# A nanobody against the helix and loop of a DUF3368 protein

A small patch of greasy surface ringed by charged and polar groups poses an awkward problem: a binder must cover the hydrocarbon without stranding the polar atoms around it. Here the patch spanned a helix and the following loop of a DUF3368 domain-containing protein from an unclassified Synechococcus. All structures and effects came from computer prediction, and none was measured.

Target sequence: MPVMIDYDKLHGKLSMSKLLSIEPAPLRKLLKAGLRRGASPQELNVVIVDQFKWSPDSEEARRLLGHLKDIGWLVFEQERWKTHF

Starting nanobody: QVQLVESGGGSVQAGGSLRLSCAASGRTSSLAAMAWFRQAPGKERENVAVIWGESGSTYYAESVKGRFTISRDNAKNTVYLQMNSLKPEDTAVYYCAATEKPKGSGLKPSDYDYWGQGTQVTVSS

Structure prediction before any mutation:
């Protein structure tokens, strides 16, 4: 099954409980990769390929990362992507 | 139209190293991804490594991670595969592949439009 993102459900403030219940499972894994010390660009791109089956340069990947950045759930700092609550 | 020519294959003892080259010619400025695949006798062609053009991201099959490095020389339109710590199970025909647009994950042969003819790598114990 291709990974489908319901962007209408991606809004508001993130919490650990929201993260643990978020759909689909690849998106949970992406946001989990940004916890603690976060994920380098290389590490995050591996998650995109392995879990979403998307190329890192795909329109799908750019849209998702752009949206997560715009809503403040994913922030790039100190050369790493970090998941922010 | 893009044409790919591999070189650098050969025979080597286990633990040795080889560097494969893939020279691309034609309309190479439009390539979005280049990859190495390999096929051992009686097996399916499998992904070894990918390099994406825009991001410069790389990906490696688990069996080669830490031993192989894919890199690109944009000035020469050439992609390399540095293969270190070679094992007999790395014996295969190695193919260079390229595509003008990202398709799927980039890990399947069907994701690529252009293919080289292959170069043999043989690792003896």
């Amino acid at each position: 099954m291709p990974v489908m993102i319901d962007y209408d459900k991606l809004h508001g403030k993130l919490s650990m409980s929201k993260l643990l219940s978020i759909e689909p499972a690849p998106l949970r894994k992406l946001l989990k990769a940004g916890l603690r010390r976060g994920a380098s660009p290389q590490e995050l791109n591996v998650v995109i390929v392995d879990q979403f089956k998307w190329s890192p340069d795909s329109e799908e990947a750019r849209r998702l990362l752009g949206h997560l950045k715009d809503i403040g759930w994913l922030v790039f700092e100190q050369e790493r992507w970090k998941t922010h609550f | 139209q893009v044409q790919l020519v591999e070189s650098g294959g050969g025979s080597v003892q286990a633990g040795g190293s080889l560097r494969l080259s893939c020279a691309a010619s034609g309309r190479t400025s439009s390539l979005a991804a280049m990859a190495w695949f390999r096929q051992a006798p009686g097996k399916e062609r499998e992904n070894v490594a990918v390099i994406w053009g825009e991001s410069g991201s790389t990906y490696y099959a688990e069996s080669v991670k830490g031993r192989f490095t894919i890199s690109r020389d944009n000035a020469k339109n050439t992609v390399y595969l540095q293969m270190n710590s070679l094992k007999p199970e790395d014996t295969a025909v190695y193919y260079c592949a390229a595509t003008e647009k990202p398709k799927g994950s980039g890990l399947k042969p069907s994701d690529y439009d252009y293919w080289g003819q292959g170069t043999q790598v043989t690792v003896s114990s």

Numbering is sequential along each chain, with no antibody scheme. Every change was to the binder, and each candidate was built on and compared with the best so far, the working design.

At the start, the binder's CDR2 placed W52 on target V49, S55 and P56, and Y59 on target V49 and D50, while CDR3 met both helix and loop.

## CDR3 and its CDR2 neighbours

K103M/S105L had a predicted consequence of greatly weakened binding. Binder K103 had only grazed target S55, but S105 had lain against target K53 and shared a backbone hydrogen bond with it. The model could not place this greasier candidate reliably, leaving its new contacts unknown.

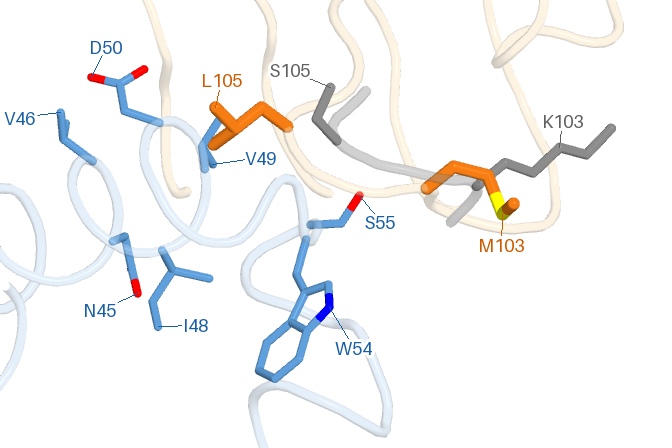
Binder changes K103M/S105L overlaid on the earlier pose near target V49, D50 and W54, with old side chains gray, new ones orange and target residues blue. The close-ups each come from a single predicted structure, whose polar contacts are dashed; a bond that most other predictions lack is treated as absent in the text.

Modelling S57R/L107G suggested far poorer binding. Binder S57 had hydrogen-bonded to target N45, and L107 had covered target V49. No dependable pose emerged; arginine may have crowded a small polar site while glycine removed a hydrophobic contact.

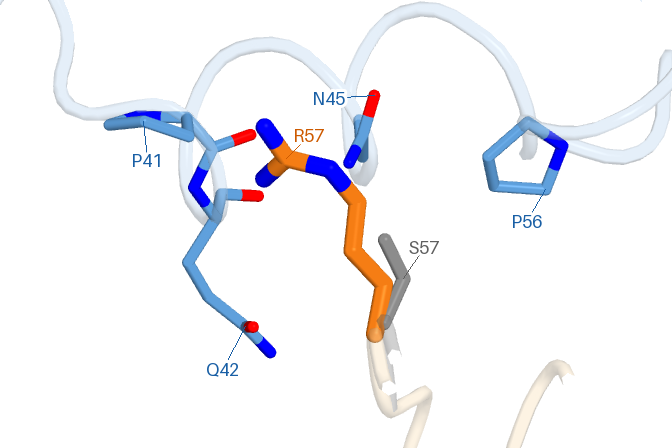
Binder S57R overlaid near target N45 and P56.

S55I/P102S/S105Y sharply weakened predicted binding. Binder S55 had hydrogen-bonded to target D57, P102 had skimmed the target loop, and S105 had held target K53. Isoleucine lacks serine's hydroxyl, but with the placement uncertain, no one change could be blamed.

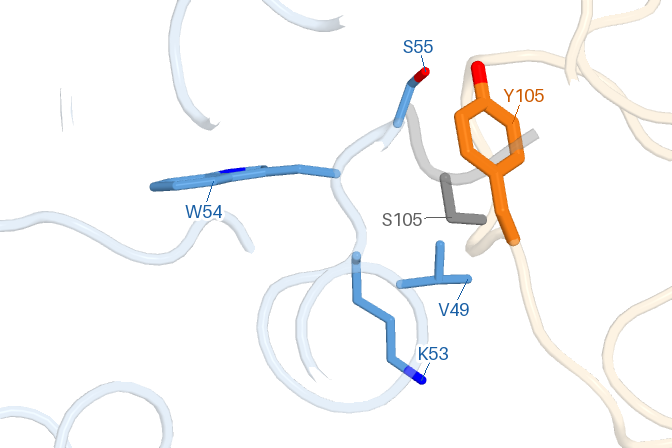
Binder S105Y near target K53 and W54.

S29F/P102L/S105K made predicted binding stronger and became the working design. The pose shifted: binder L102 now nestled against target V49, K53 and W54, while K105 left target K53 for V46 and D50. Leucine plausibly suited that hydrocarbon-rich spot, and lysine offered a greasy stem with a positive tip for an acidic neighbourhood. Binder F29, in CDR1, made no lasting contact.

Elsewhere, binder Y59 and Y60 engaged target Q42, and W52 gained target N45 but lost its hydrogen bond to target S55. Binder E54 left target D57, giving up a backbone hydrogen bond but escaping a like charge. The credit could not be divided among the three changes.

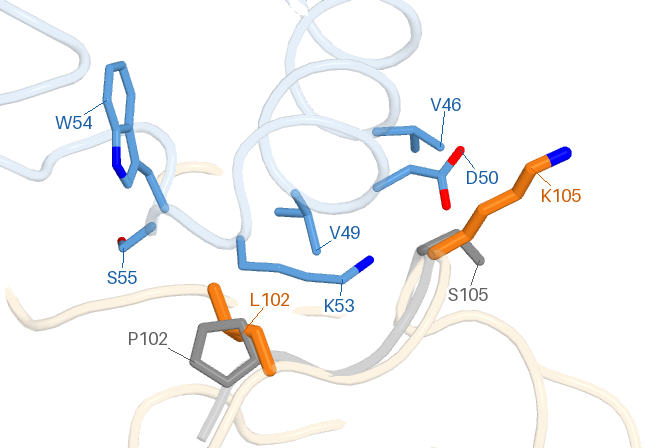
Binder P102L/S105K near target V46, V49, D50, K53 and W54, with the old binder laid onto the new pose.

## Across the helix face

For E54G/K108S, the predicted outcome was a large loss of affinity. Neither binder position had been touching the target consistently, so contacts did not explain why the model found no convincing pose.

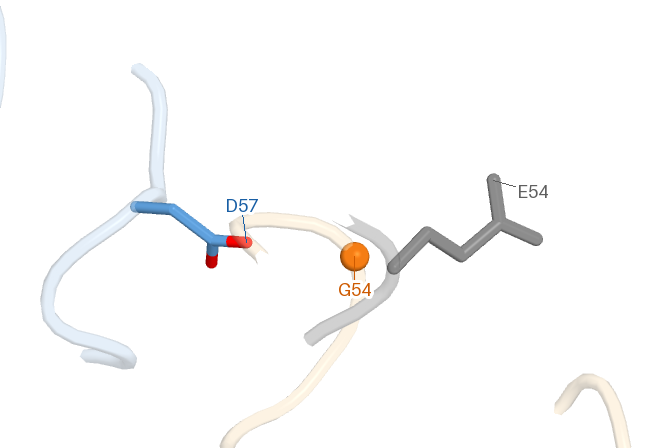
Binder E54G overlaid near target D57.

The computed consequence of W52F/T58I/L102T was much weaker binding, with no settled pose. Binder W52 had spanned target N45, V49 and P56, and T58 had made a backbone hydrogen bond to target N45. Shrinking both W52 and L102 probably thinned the cover over target V49.

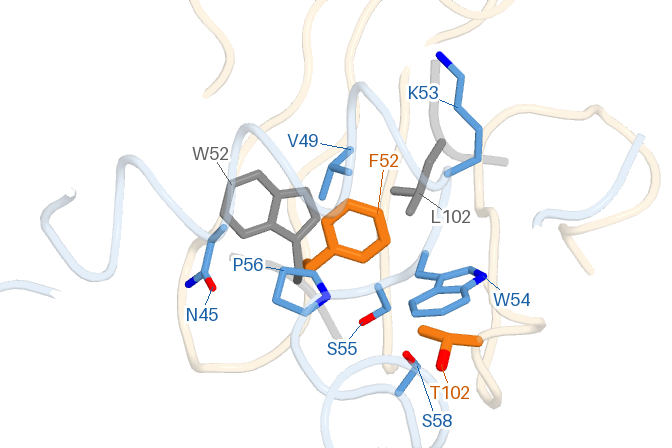
Binder W52F/L102T near target V49, W54 and P56.

Predictions for Y59N/L102A/G104N suggested far poorer binding and gave no reliable placement. Binder Y59 had rested on target Q42 and V46, and the backbone of G104 had hydrogen-bonded to target K53. Two large packing groups shrank, and the added asparagine at 104 may have strained the loop.

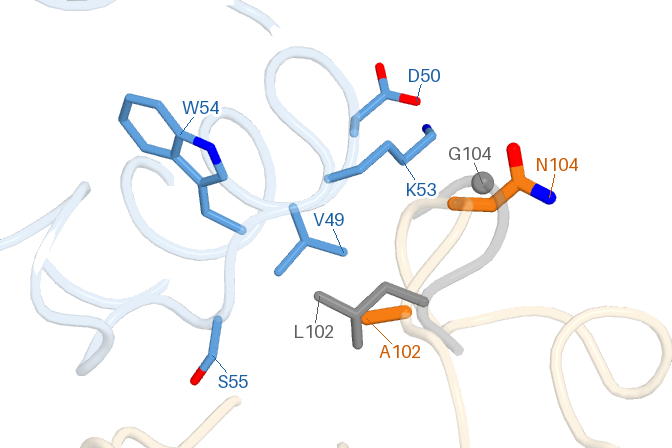
Binder L102A/G104N overlaid near target V49, K53 and W54.

S55G/S57N/T58N greatly weakened modelled binding. These binder residues had met target D57, P56 and N45, respectively. The candidate could not be positioned with confidence, so staying small or polar was apparently not enough for this stretch.

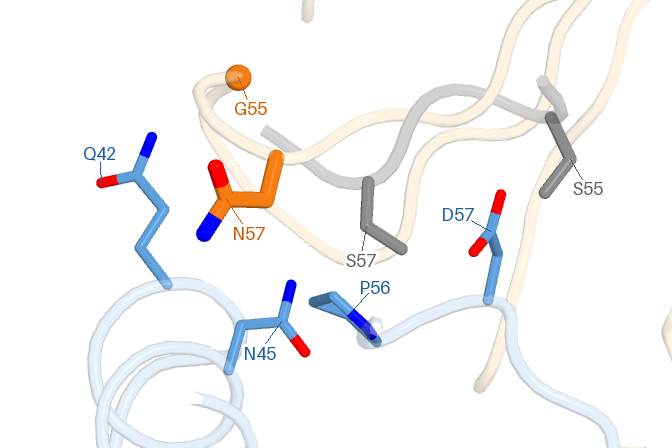
Binder S55G/S57N near target N45, P56 and D57.

K105P/K108Y made predicted binding weaker. Binder P105 still touched target D50 but lost V46, while position 108 remained away from the target. Proline is short, uncharged and restrictive to the backbone, any of which might have mattered.

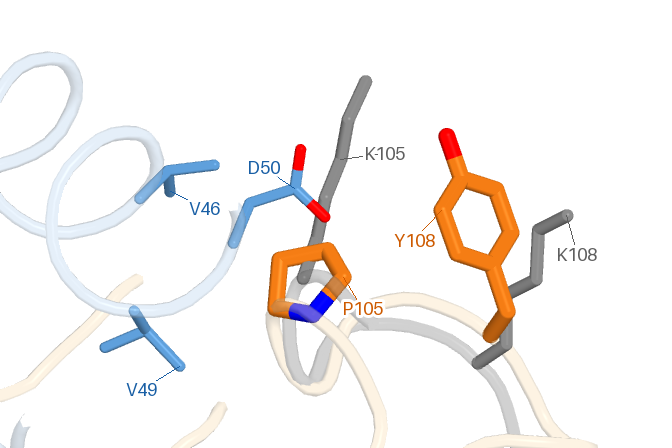
Binder K105P/K108Y near target V46, V49 and D50.

## The CDR2 turn and its surroundings

For E54G/S55A, the predicted outcome was a large gain of affinity, and this became the working design. Binder A55 stayed against target D57, now hydrogen-bonding through its backbone where serine had used its side chain. Binder G54 brushed D57, and G53 gained a backbone hydrogen bond to target S55.

A smaller, uncharged turn may have let the main chain fit the acidic target loop more closely. Since E54G had fared badly alongside K108S, its effect seemed to depend on the accompanying change.

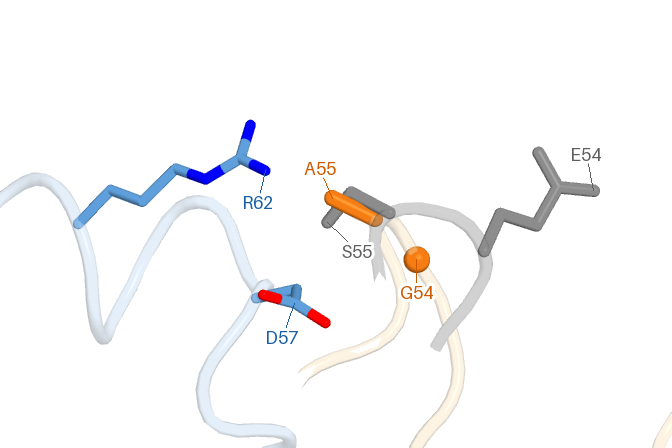
Binder E54G/S55A near target D57 and R62.

G54Y/A55V/K105P had the predicted consequence of weakened binding. Binder Y54 found no steady partner, and V55 touched target D57 without the backbone hydrogen bond. Binder G53 lost its bond to target S55, and L102 lost target K53, although P105 retained target V46 and D50. Bulk may have disturbed the turn, but proline could also have contributed.

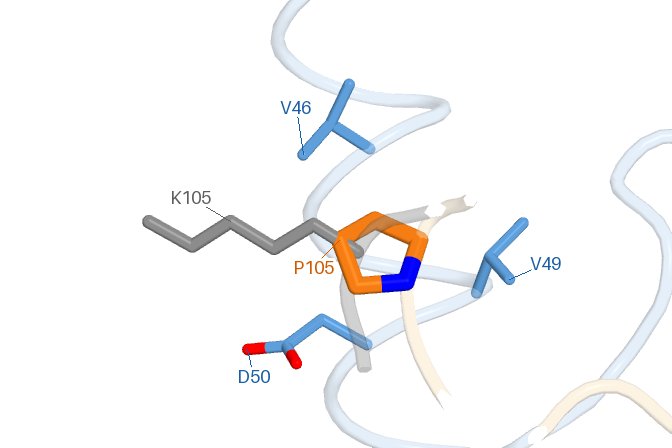
Binder K105P near target V46, V49 and D50.

Modelling G53Y/G54H/L102I suggested much poorer binding, with no trustworthy pose. Rings replaced the two binder glycines beside target S55 and D57, where room was probably scarce. Isoleucine also branches nearer the backbone than leucine and may have fitted target V49, K53 and W54 differently.

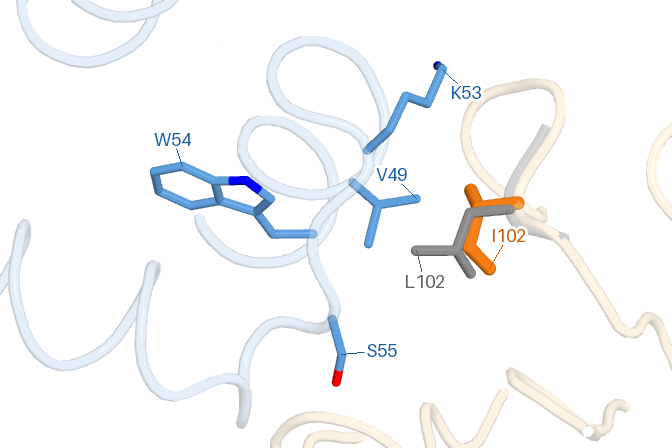
Binder L102I overlaid near target V49, K53 and W54.

## CDR3 and CDR2 around the central valines

Y59V/G104L sharply weakened predicted binding and left the placement unresolved. Valine at binder 59 could hardly match tyrosine's reach across target Q42 and V46. Leucine at 104, like asparagine earlier, may have hindered the backbone's approach to target K53.

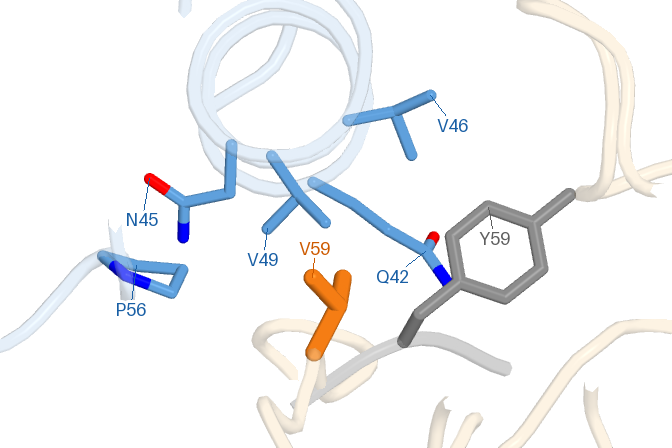
Binder Y59V near target Q42 and V46.

G53V/L102A/K105I made computed binding far weaker, and no firm pose resulted. The candidate added bulk by target S55, trimmed the side chain covering target V49 and W54, and removed the positive charge near target D50. Any of these could have been costly.

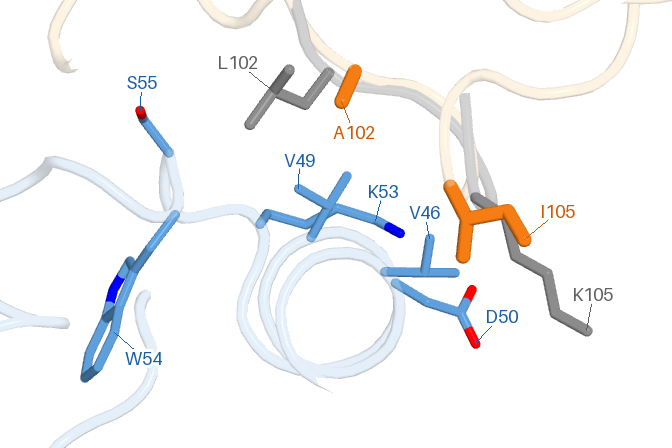
Binder L102A/K105I overlaid near target V49, D50 and W54.

For L102A/K105P, the predicted outcome was a large loss of affinity. Binder A102 only grazed target V49 and K53 and no longer reached W54. Binder P105 kept target V46 and D50, and W52 gained target V46. Other candidates carrying K105P had lost less, which pointed to the missing leucine, though their other changes differed.

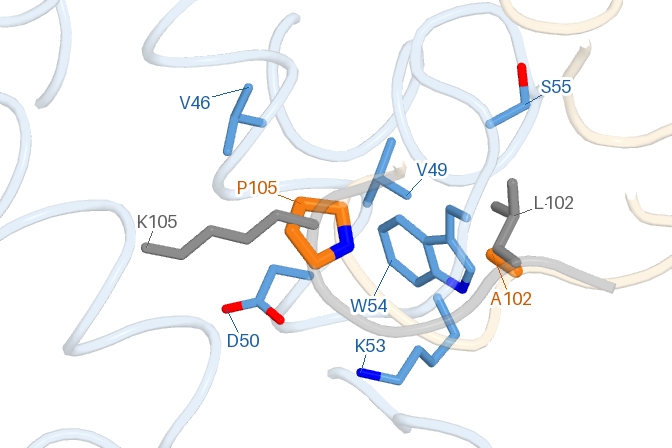
Binder L102A/K105P near target V46, V49, D50 and W54.

The predicted consequence of A55T/K105L was greatly weakened binding, without a credible pose. Threonine put a branched group where binder A55 had sat against target D57. Leucine kept hydrocarbon for target V46 but offered no charge to complement D50.

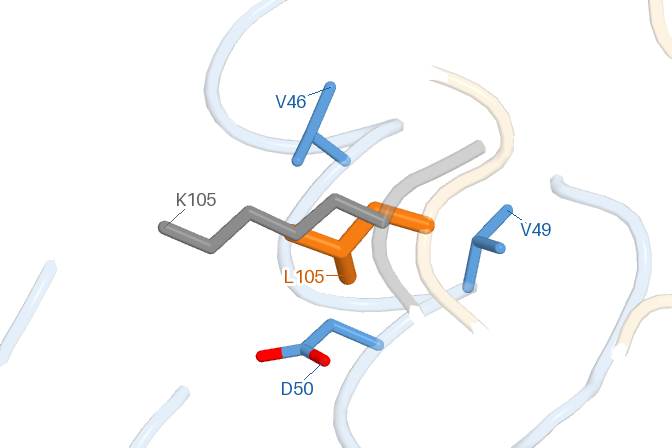
Binder K105L overlaid near target V46 and D50.

Predictions for A55W/L107F suggested far poorer binding. Binder A55 had lain on target D57 and L107 on target V46. Both aromatic replacements may have been too large, though the model gave no secure placement to check this against.

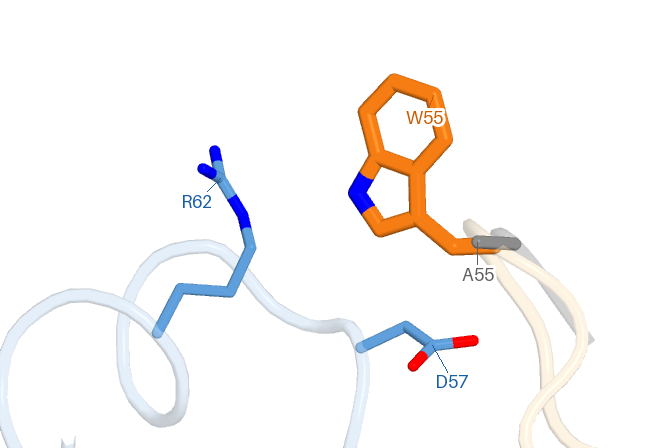
Binder A55W near target D57 and R62.

G53S/L102V/K105A greatly weakened predicted binding. The pose shifted, leaving binder V102 just brushing target S55 and A105 on target K53. Binder S53 lost the backbone bond to target S55, W52 slid off target N45 and V49, and A55 stopped packing against target D57. Binder Y59 returned to target V49 and D50, much as at the start, suggesting that the shorter CDR3 side chains could not hold the newer arrangement.

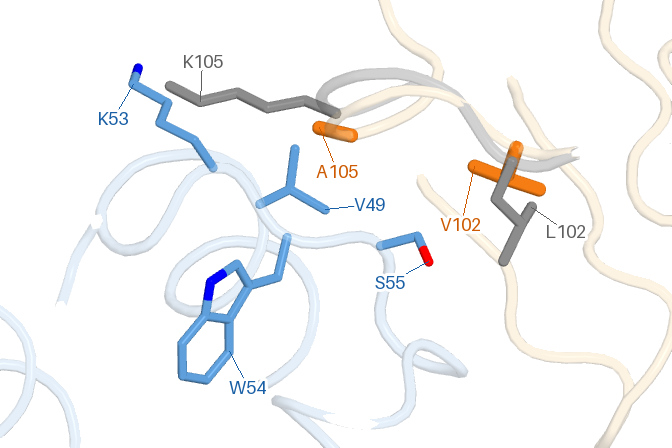
Binder L102V/K105A near target V49, K53 and W54, with the old binder laid onto the new pose.

## What this target asks of a binder

The best design carried S29F/E54G/S55A/P102L/S105K. It was predicted to bind far better than the start, with moderate confidence in its interface.

Final nanobody: QVQLVESGGGSVQAGGSLRLSCAASGRTFSLAAMAWFRQAPGKERENVAVIWGGAGSTYYAESVKGRFTISRDNAKNTVYLQMNSLKPEDTAVYYCAATEKLKGKGLKPSDYDYWGQGTQVTVSS

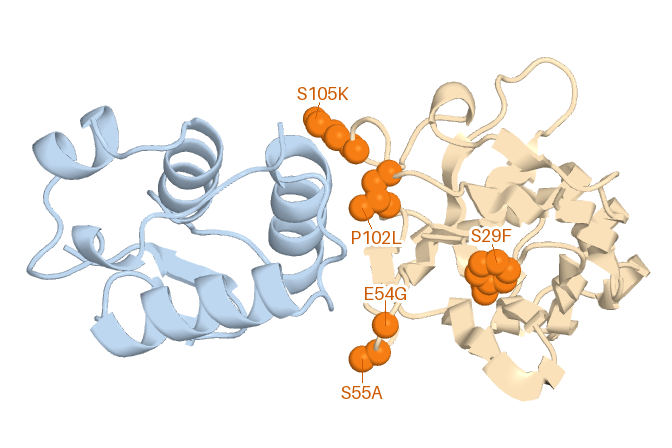
The final complex, with the target pale blue, the binder pale orange and side chains that differ from the start as orange spheres.

Because changes always came in groups, preferences at single positions remain inferences. The predictions favored broad hydrophobic cover of the helix: binder W52 and L102 over target V49, with the leucine also reaching target K53 and W54, and binder Y59 and L107 on target V46. They favored lysine at binder 105, lying across target V46 and D50, with framework residues Y60 and K65 meeting target Q42 at the edge.

Against the target loop, the predictions favored small residues with accessible backbones. Binder G53 bonded to target S55, G104 to target K53, and A55, G56 and S57 to target D57, with G54 completing the compact turn. They disfavored candidates that put branched or aromatic groups into that turn, gave 104 a side chain, shrank the residues at 52, 59 or 102, or gave up the lysine at 105.